Mutating a nanobody against DprA-like DNA processing chain A from Gordonia phage Orchid

Target sequence: MKKILVTGSRNWTSSTLIYSAITDCIDVSKPLDYLIIEGENPRGADIIARGIAWGLGIPVLGVRAEWEKYGNRAGMIRNLAMIEMKPDIVLAFPLEDSRGTIHCMNAARKAGIQVIDYGPWPHTHGMESLL

Starting nanobody (VHH): QVQLQESGGGLVQPGGSLRLSCAASGSISSEDIMGWYRQVPGKERELVATIVGEKASVFADSARGRFTISRGNAKNTVYLQMNNLKPEDTAVYYCWSFSVDSGYTFTWGQGTQVTVSS

In silico complex, binder last:
Amino acid sequence: MKKILVTGSRNWTSSTLIYSAITDCIDVSKPLDYLIIEGENPRGADIIARGIAWGLGIPVLGVRAEWEKYGNRAGMIRNLAMIEMKPDIVLAFPLEDSRGTIHCMNAARKAGIQVIDYGPWPHTHGMESLL
Amino acid sequence: QVQLQESGGGLVQPGGSLRLSCAASGSISSEDIMGWYRQVPGKERELVATIVGEKASVFADSARGRFTISRGNAKNTVYLQMNNLKPEDTAVYYCWSFSVDSGYTFTWGQGTQVTVSS
């Protein structure tokens, strides 16, 4: 079972890009060979990925932040919990104000997990000197 | 609220062709995902094809090379062209959509019967 973590901005609106990112890394004729992991944000990339997974018949595991229990750290704790599930790939959809998404991407990279960044330049931190 | 209506099903002989239509009655944008499932009674639904904007994307292995999905000139209609039909294509065909602009809603139509029989 290939585990695909989707992370991204709650302000993300392009279904087309998330759809293409997911379908590029799966065999759509075998939806039960895959699991989509997302952070259960009710807006943006998380809910879009959930809707796409439902349309493609791919199982979804949502990981909710426990705000009552952990306060301001709940988002980071949730991101680390998702990385501890050892996703095979991370599809990231950051926007300029996406501190939680960047945290998840960095945690994945530190764990040696492939991250594909679909955000606009210069949201890919550390890349600005390559021009 | 998006509502979907399928049409174009019917009885056809093996090797024949049908063109299914799906018309949306609500707002549909190029960012909305549309597609077709089929279901044989007592079995799970099988994904047939999907389209986002003008980009036809995905076909079940059993439909590969025989079916084509397209969007009409008005963006609220999607077509499934089915060629070289086989008895195993007999099913109820459902159009579905996922819409961001409608509050992240997933919708199915009521289905249209396709029967391939000699």

The site spans two helical stretches of the target, one carrying T16 and Y19 and the other running from I47 to L56, together with adjoining loops. In the starting design, binder CDR1 hydrogen-bonds to target S14, S15 and T16, CDR2 meets target Y19, and CDR3 covers the largely nonpolar second stretch. Residues are numbered sequentially along each chain, not by an antibody scheme.

The structures and the effect of each mutation are inferred by computation, not measured. All mutations are in the binder, and each variant is built on and compared with the incumbent, the best design so far.

Variant 1. Y104W changes a CDR3 tyrosine that lies against target R43, I47 and I48 and hydrogen-bonds to the backbone of G44. Predicted affinity is essentially unchanged, and the incumbent stays. Tryptophan touches target R43, G44 and I47 but gives up I48 and the hydrogen bond. Contacts shift elsewhere too, with binder Y37 reaching target W54 and binder T50 losing its hydrogen bond to target Y19, so gains and losses may cancel.

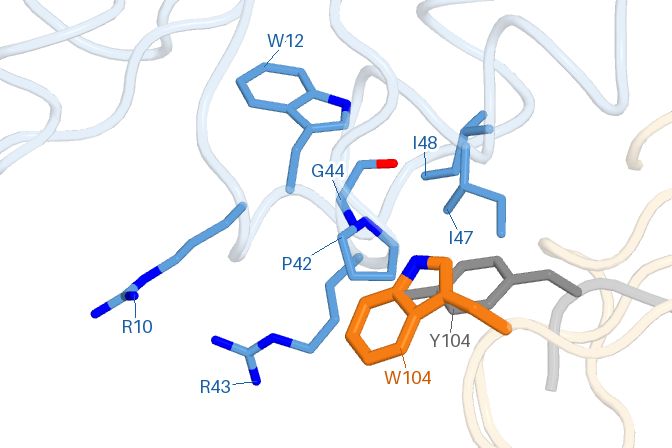
Y104W near target R43, G44, I47 and I48, with the old side chain gray, the new one orange and target residues blue. Throughout, dashed lines are the polar contacts of just the one model drawn; only those that persist from model to model count as bonds in the text.

Variant 2. S30N replaces a CDR1 serine that only grazes target T16. The prediction is neutral, and the mutation is not kept. Asparagine is just as peripheral, and although binder F106 loses touch with target G55, this has no evident cost.

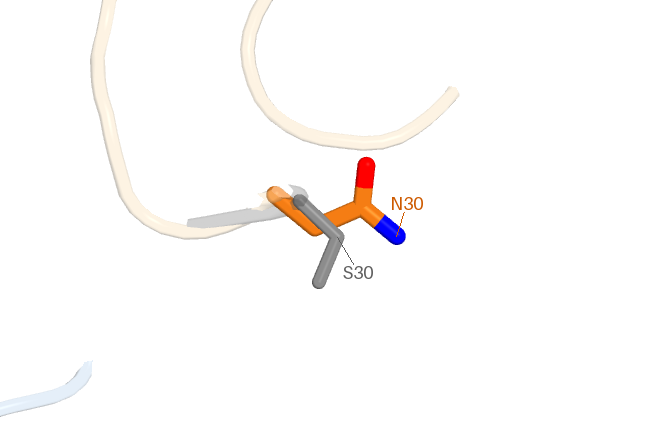
S30N, with no target residue near enough to draw.

Variant 3. F98D puts aspartate in place of a CDR3 phenylalanine resting on target I48 and G51. The result is a large predicted loss, and the variant is dropped. No reliable binding geometry emerges. A short, charged side chain probably cannot cover this nonpolar surface, which offers little to repay the cost of removing water from a carboxylate.

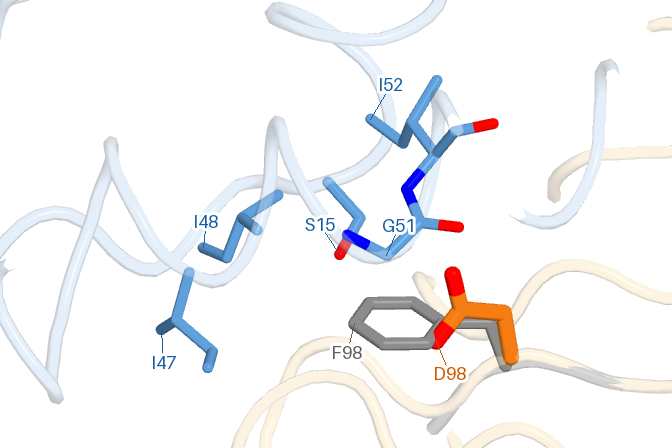
F98D near target I48, G51 and I52, with the variant superposed on the earlier design's pose.

Variant 4. A56N alters a CDR2 alanine with no consistent target contact. It comes out far ahead in the prediction and becomes the incumbent. Asparagine lies against target Y19, and binder T50 adds a backbone hydrogen bond to the same tyrosine. Binder framework residue Y37 now touches target G55 and hydrogen-bonds to the backbone of G57. The spread of these changes suggests that the whole nanobody seats better.

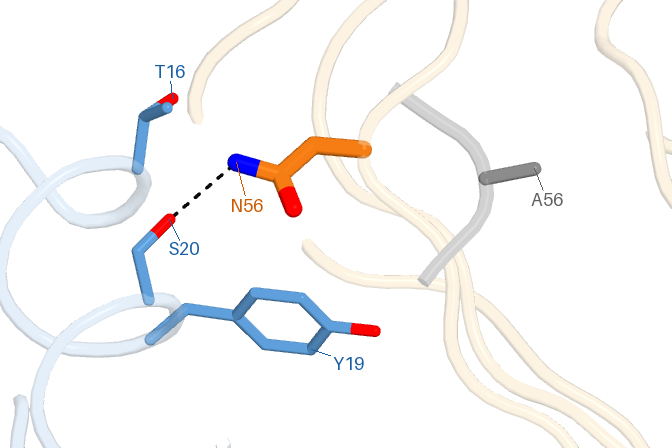
A56N near target T16, Y19 and S20, with the old binder superposed on the new pose.

Variant 5. S57I and Y104D change a CDR2 serine at the fringe of target Y19 and the CDR3 tyrosine that engages target R43, G44, I47 and I48. The pair is computed to be strongly unfavorable and is discarded. The complex cannot be modelled with confidence. Aspartate may be a poor cover for the target isoleucines despite the nearby arginine, or isoleucine may crowd CDR2; the effects cannot be separated.

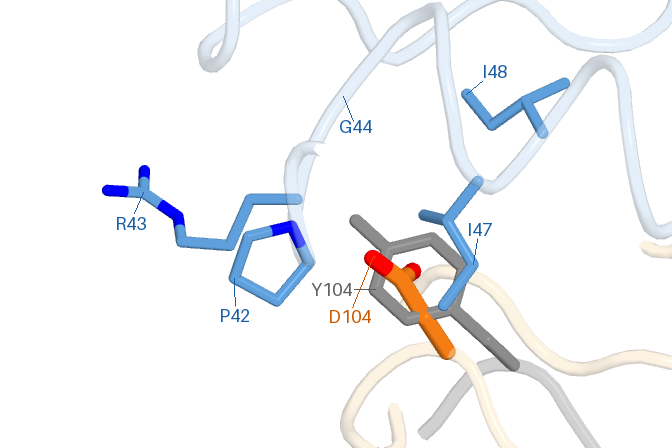
Y104D near target R43, G44, I47 and I48.

Variant 6. T50V and Y104F each remove a hydroxyl. Binder T50, in CDR2, touches and hydrogen-bonds to target Y19, while binder Y104 hydrogen-bonds to the target G44 backbone. Predicted affinity decreases sharply, so neither mutation is retained. The binder's placement is again uncertain. Since both replacements nearly preserve shape, lost hydrogen bonding is a plausible cause, though it cannot be assigned to either position.

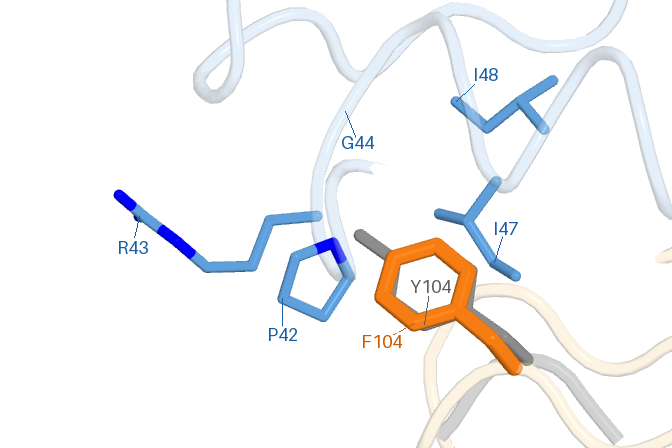
Y104F near target R43, G44, I47 and I48.

Variant 7. S57A trims the CDR2 serine that brushes target Y19. The variant comes out level with the incumbent, which stays. Alanine keeps the same marginal contact, suggesting that the serine hydroxyl contributes little.

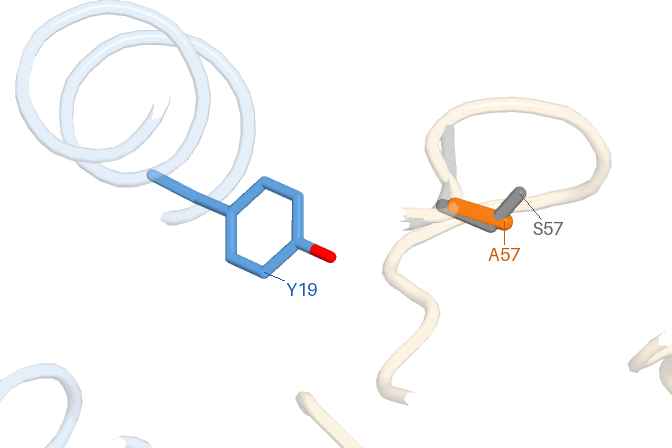
S57A beside target Y19.

Variant 8. F106L exchanges a CDR3 phenylalanine lying over target W54 and G55 for leucine. This is predicted to destabilize the complex and is set aside. Leucine keeps W54 but misses G55, and binder N56 loses its contact with target Y19. A flat ring probably fits better against tryptophan and the backbone exposed at glycine than a branched side chain does.

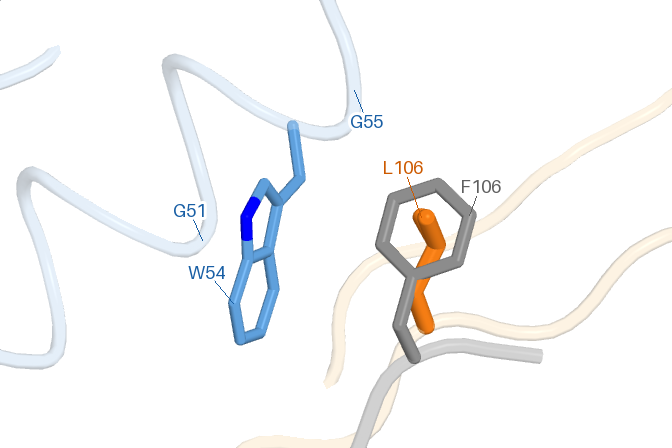
F106L near target G51, W54 and G55.

Variant 9. S30R places a long, positive side chain at the CDR1 position that skims target T16. There is no clear predicted gain or loss, and serine stays. Arginine makes no more contact than serine or asparagine, consistent with a position facing mostly solvent.

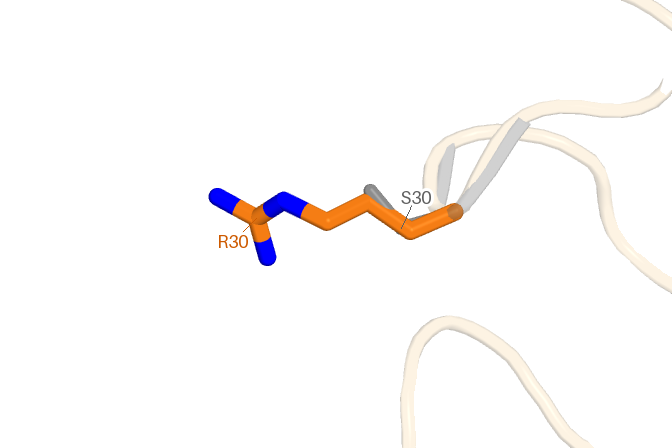
S30R, with no target residue within drawing range.

Variant 10. V58R replaces a CDR2 valine that touches target T23 and V28 and makes a backbone hydrogen bond to target Y19. Predicted affinity increases, and this variant becomes the incumbent. Arginine keeps the T23 and V28 contacts, lies against Y19, hydrogen-bonds to T23 and forms a salt bridge with target D24. Its hydrocarbon stem likely stands in for valine while its charged tip reaches polar partners that valine cannot use.

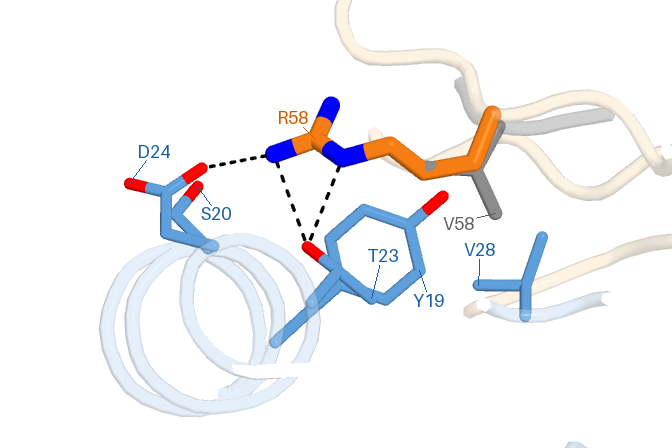
V58R among target Y19, T23, D24 and V28.

Variant 11. S57L enlarges the CDR2 serine at the edge of target Y19. It comes out far behind in the prediction and is dropped. Leucine still hardly meets Y19, so the contacts do not explain the loss. Given that alanine is tolerated, bulk here may disturb the loop between binder N56 and R58.

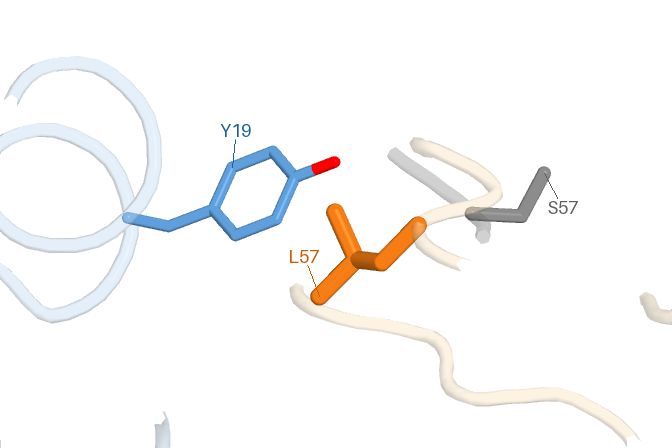
S57L beside target Y19, with the old binder superposed on the new pose.

Variant 12. I33V shortens a CDR1 isoleucine touching target S15, Y19 and I52, and V100P replaces a CDR3 valine resting on target I48. Together they give a predicted gain, and both pass into the new incumbent. V33 retains only Y19, and P100 just grazes target S15 and I48, so added contact at these positions is not the explanation. Proline might stiffen CDR3, or valine might ease crowding, but neither is tested alone.

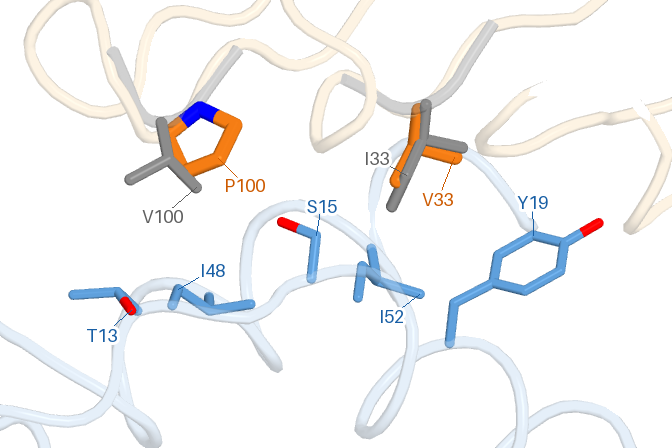
I33V and V100P near target S15, Y19, I48 and I52.

Variant 13. F59L changes a CDR2 phenylalanine in only glancing contact with target V28. The computed effect is negligible, and the incumbent stands. Leucine is equally marginal, so the ring appears to add little at the interface.

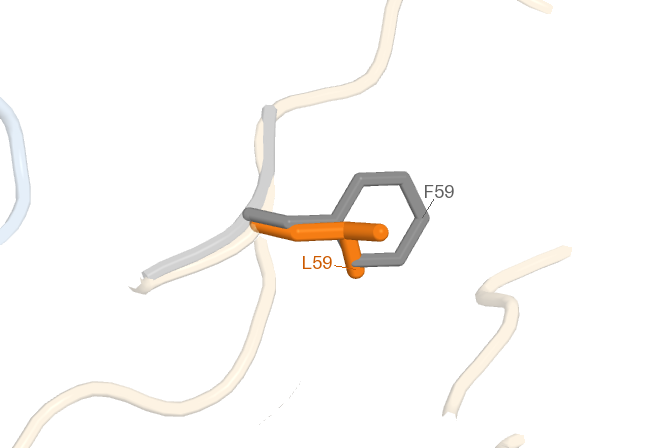
F59L, with no target residue close enough to show.

Variant 14. Y104W returns, now alongside binder V33, N56, R58 and P100. The tyrosine still contacts target R43, I47 and I48 and hydrogen-bonds to the G44 backbone. The mutation is computed to be unfavorable and is not kept. Tryptophan holds only I47, whereas in variant 1 it also reached R43 and G44, and a new contact between binder T50 and target L56 does not compensate. Room for the larger ring seems to depend on the rest of the binder.

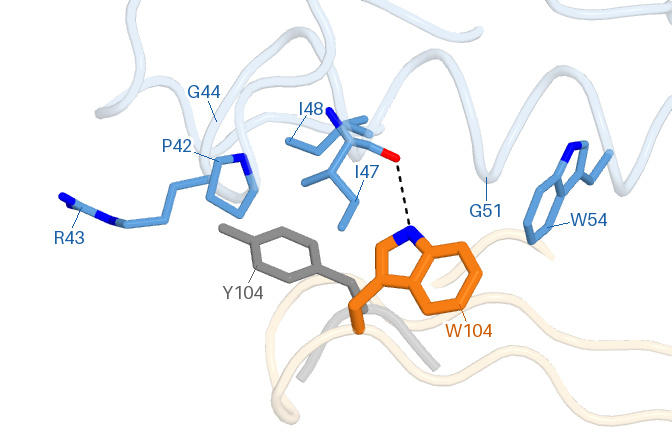
Y104W near target R43, G44, I47, I48 and W54.

Variant 15. S30Q alters the CDR1 serine bordering target T16, and F98H replaces the CDR3 phenylalanine that now spans target I48, G51 and I52. The pair is predicted to destabilize the complex greatly and is discarded. Q30 remains peripheral, while H98 keeps I48 and G51 but loses I52. The smaller, more polar ring is the likelier cause, since other mutations at position 30 are neutral, but this variant does not isolate it.

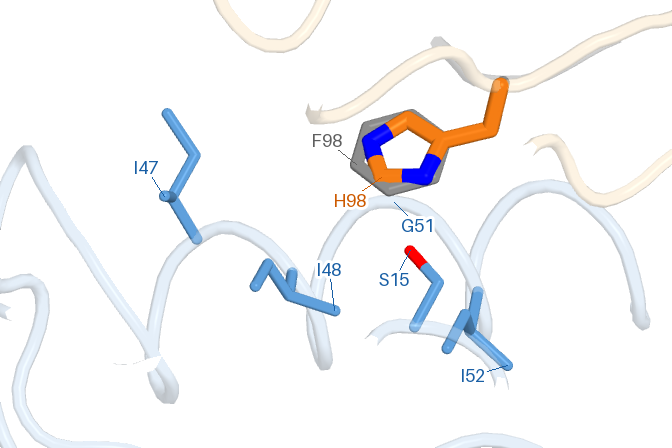
F98H near target I48, G51 and I52.

Variant 16. F98W and F106M change the CDR3 phenylalanines that cover target I48, G51 and I52 and target W54 and G55, respectively. A large predicted loss follows, and the incumbent remains. M106 keeps both partners, while W98 trades I52 for I47. Binder Y104 shifts to target W54, losing R43, I48 and its hydrogen bond to G44. The larger ring at 98 may displace it, although methionine could also contribute.

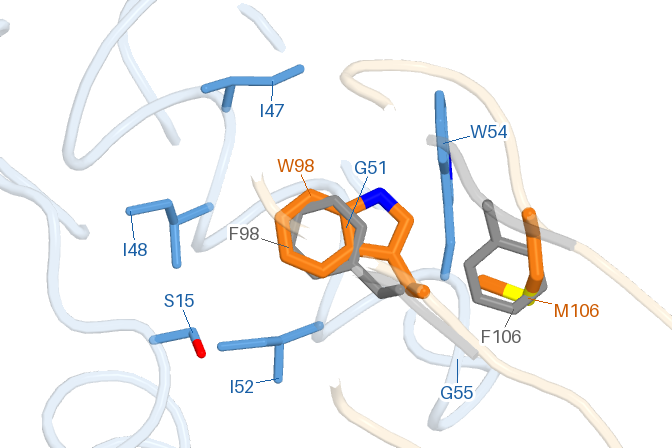
F98W and F106M near target I47, I48, G51, I52, W54 and G55.

Variant 17. Y104M substitutes methionine for the CDR3 tyrosine bridging target R43, G44, I47 and I48. Predicted affinity decreases steeply, and tyrosine stays. Methionine keeps both isoleucines but loses R43 and the G44 hydrogen bond. Nonpolar contact alone appears insufficient, and a rigid ring that also reaches the target loop seems better suited.

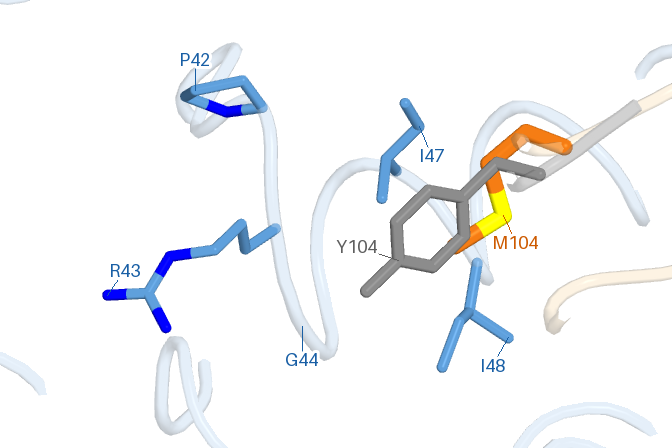
Y104M near target R43, G44, I47 and I48.

Variant 18. F98V shrinks the CDR3 side chain over target I48, G51 and I52. It comes out behind in the prediction and is not carried forward. Valine touches only G51, and binder Y104 loses target R43 and the G44 hydrogen bond. Phenylalanine probably both covers the isoleucines and helps position Y104.

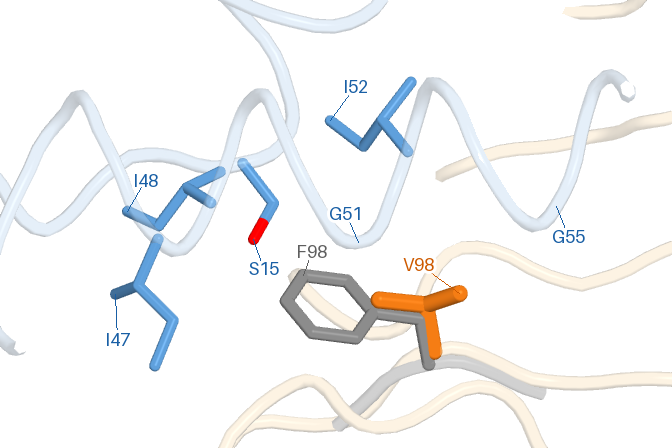
F98V near target I48, G51 and I52.

The best design overall is variant 12, carrying I33V, A56N, V58R and V100P. It comes out far ahead of the start in the prediction, with a confidently modelled interface.

Final sequence: QVQLQESGGGLVQPGGSLRLSCAASGSISSEDVMGWYRQVPGKERELVATIVGEKNSRFADSARGRFTISRGNAKNTVYLQMNNLKPEDTAVYYCWSFSPDSGYTFTWGQGTQVTVSS

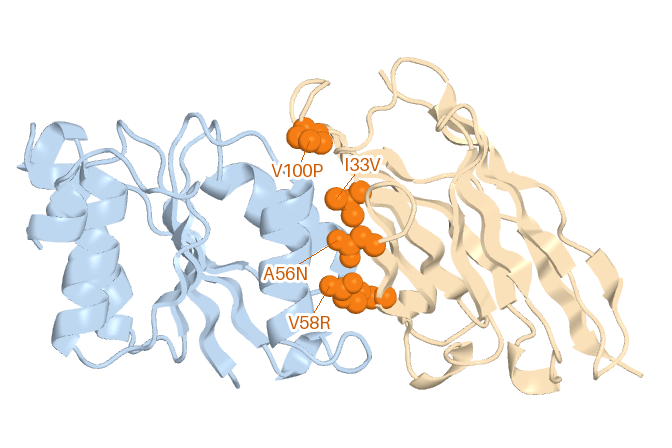
The final complex, with the target pale blue, the binder pale orange and side chains that differ from the start as orange spheres.

Over the target's second helical stretch, the predictions favor well-fitted aromatic side chains: binder F98 on target I48, G51 and I52, binder F106 on target W54 and G55, and binder Y104 on target I47 and I48, extending to R43 and the G44 backbone. They disfavor aspartate or valine at 98, leucine at 106 and methionine at 104, where tryptophan is neutral at best.

Around target Y19, the predictions favor packing combined with polar contacts. Binder V33, T50 and V52 lie against the tyrosine, as does N56, which in the final model also hydrogen-bonds to target S20. Position 58 suits a long, positive side chain reaching target T23 and D24. Binder E31 hydrogen-bonds to target S14, S15 and T16, and binder Y37 to the target backbone at G55 and G57, though neither is tested by mutation.

The predictions also favor V33 and P100 as a pair and a small residue at binder position 57, where leucine is best avoided. Positions 30 and 59 tolerate the single mutations tried but show no predicted gain.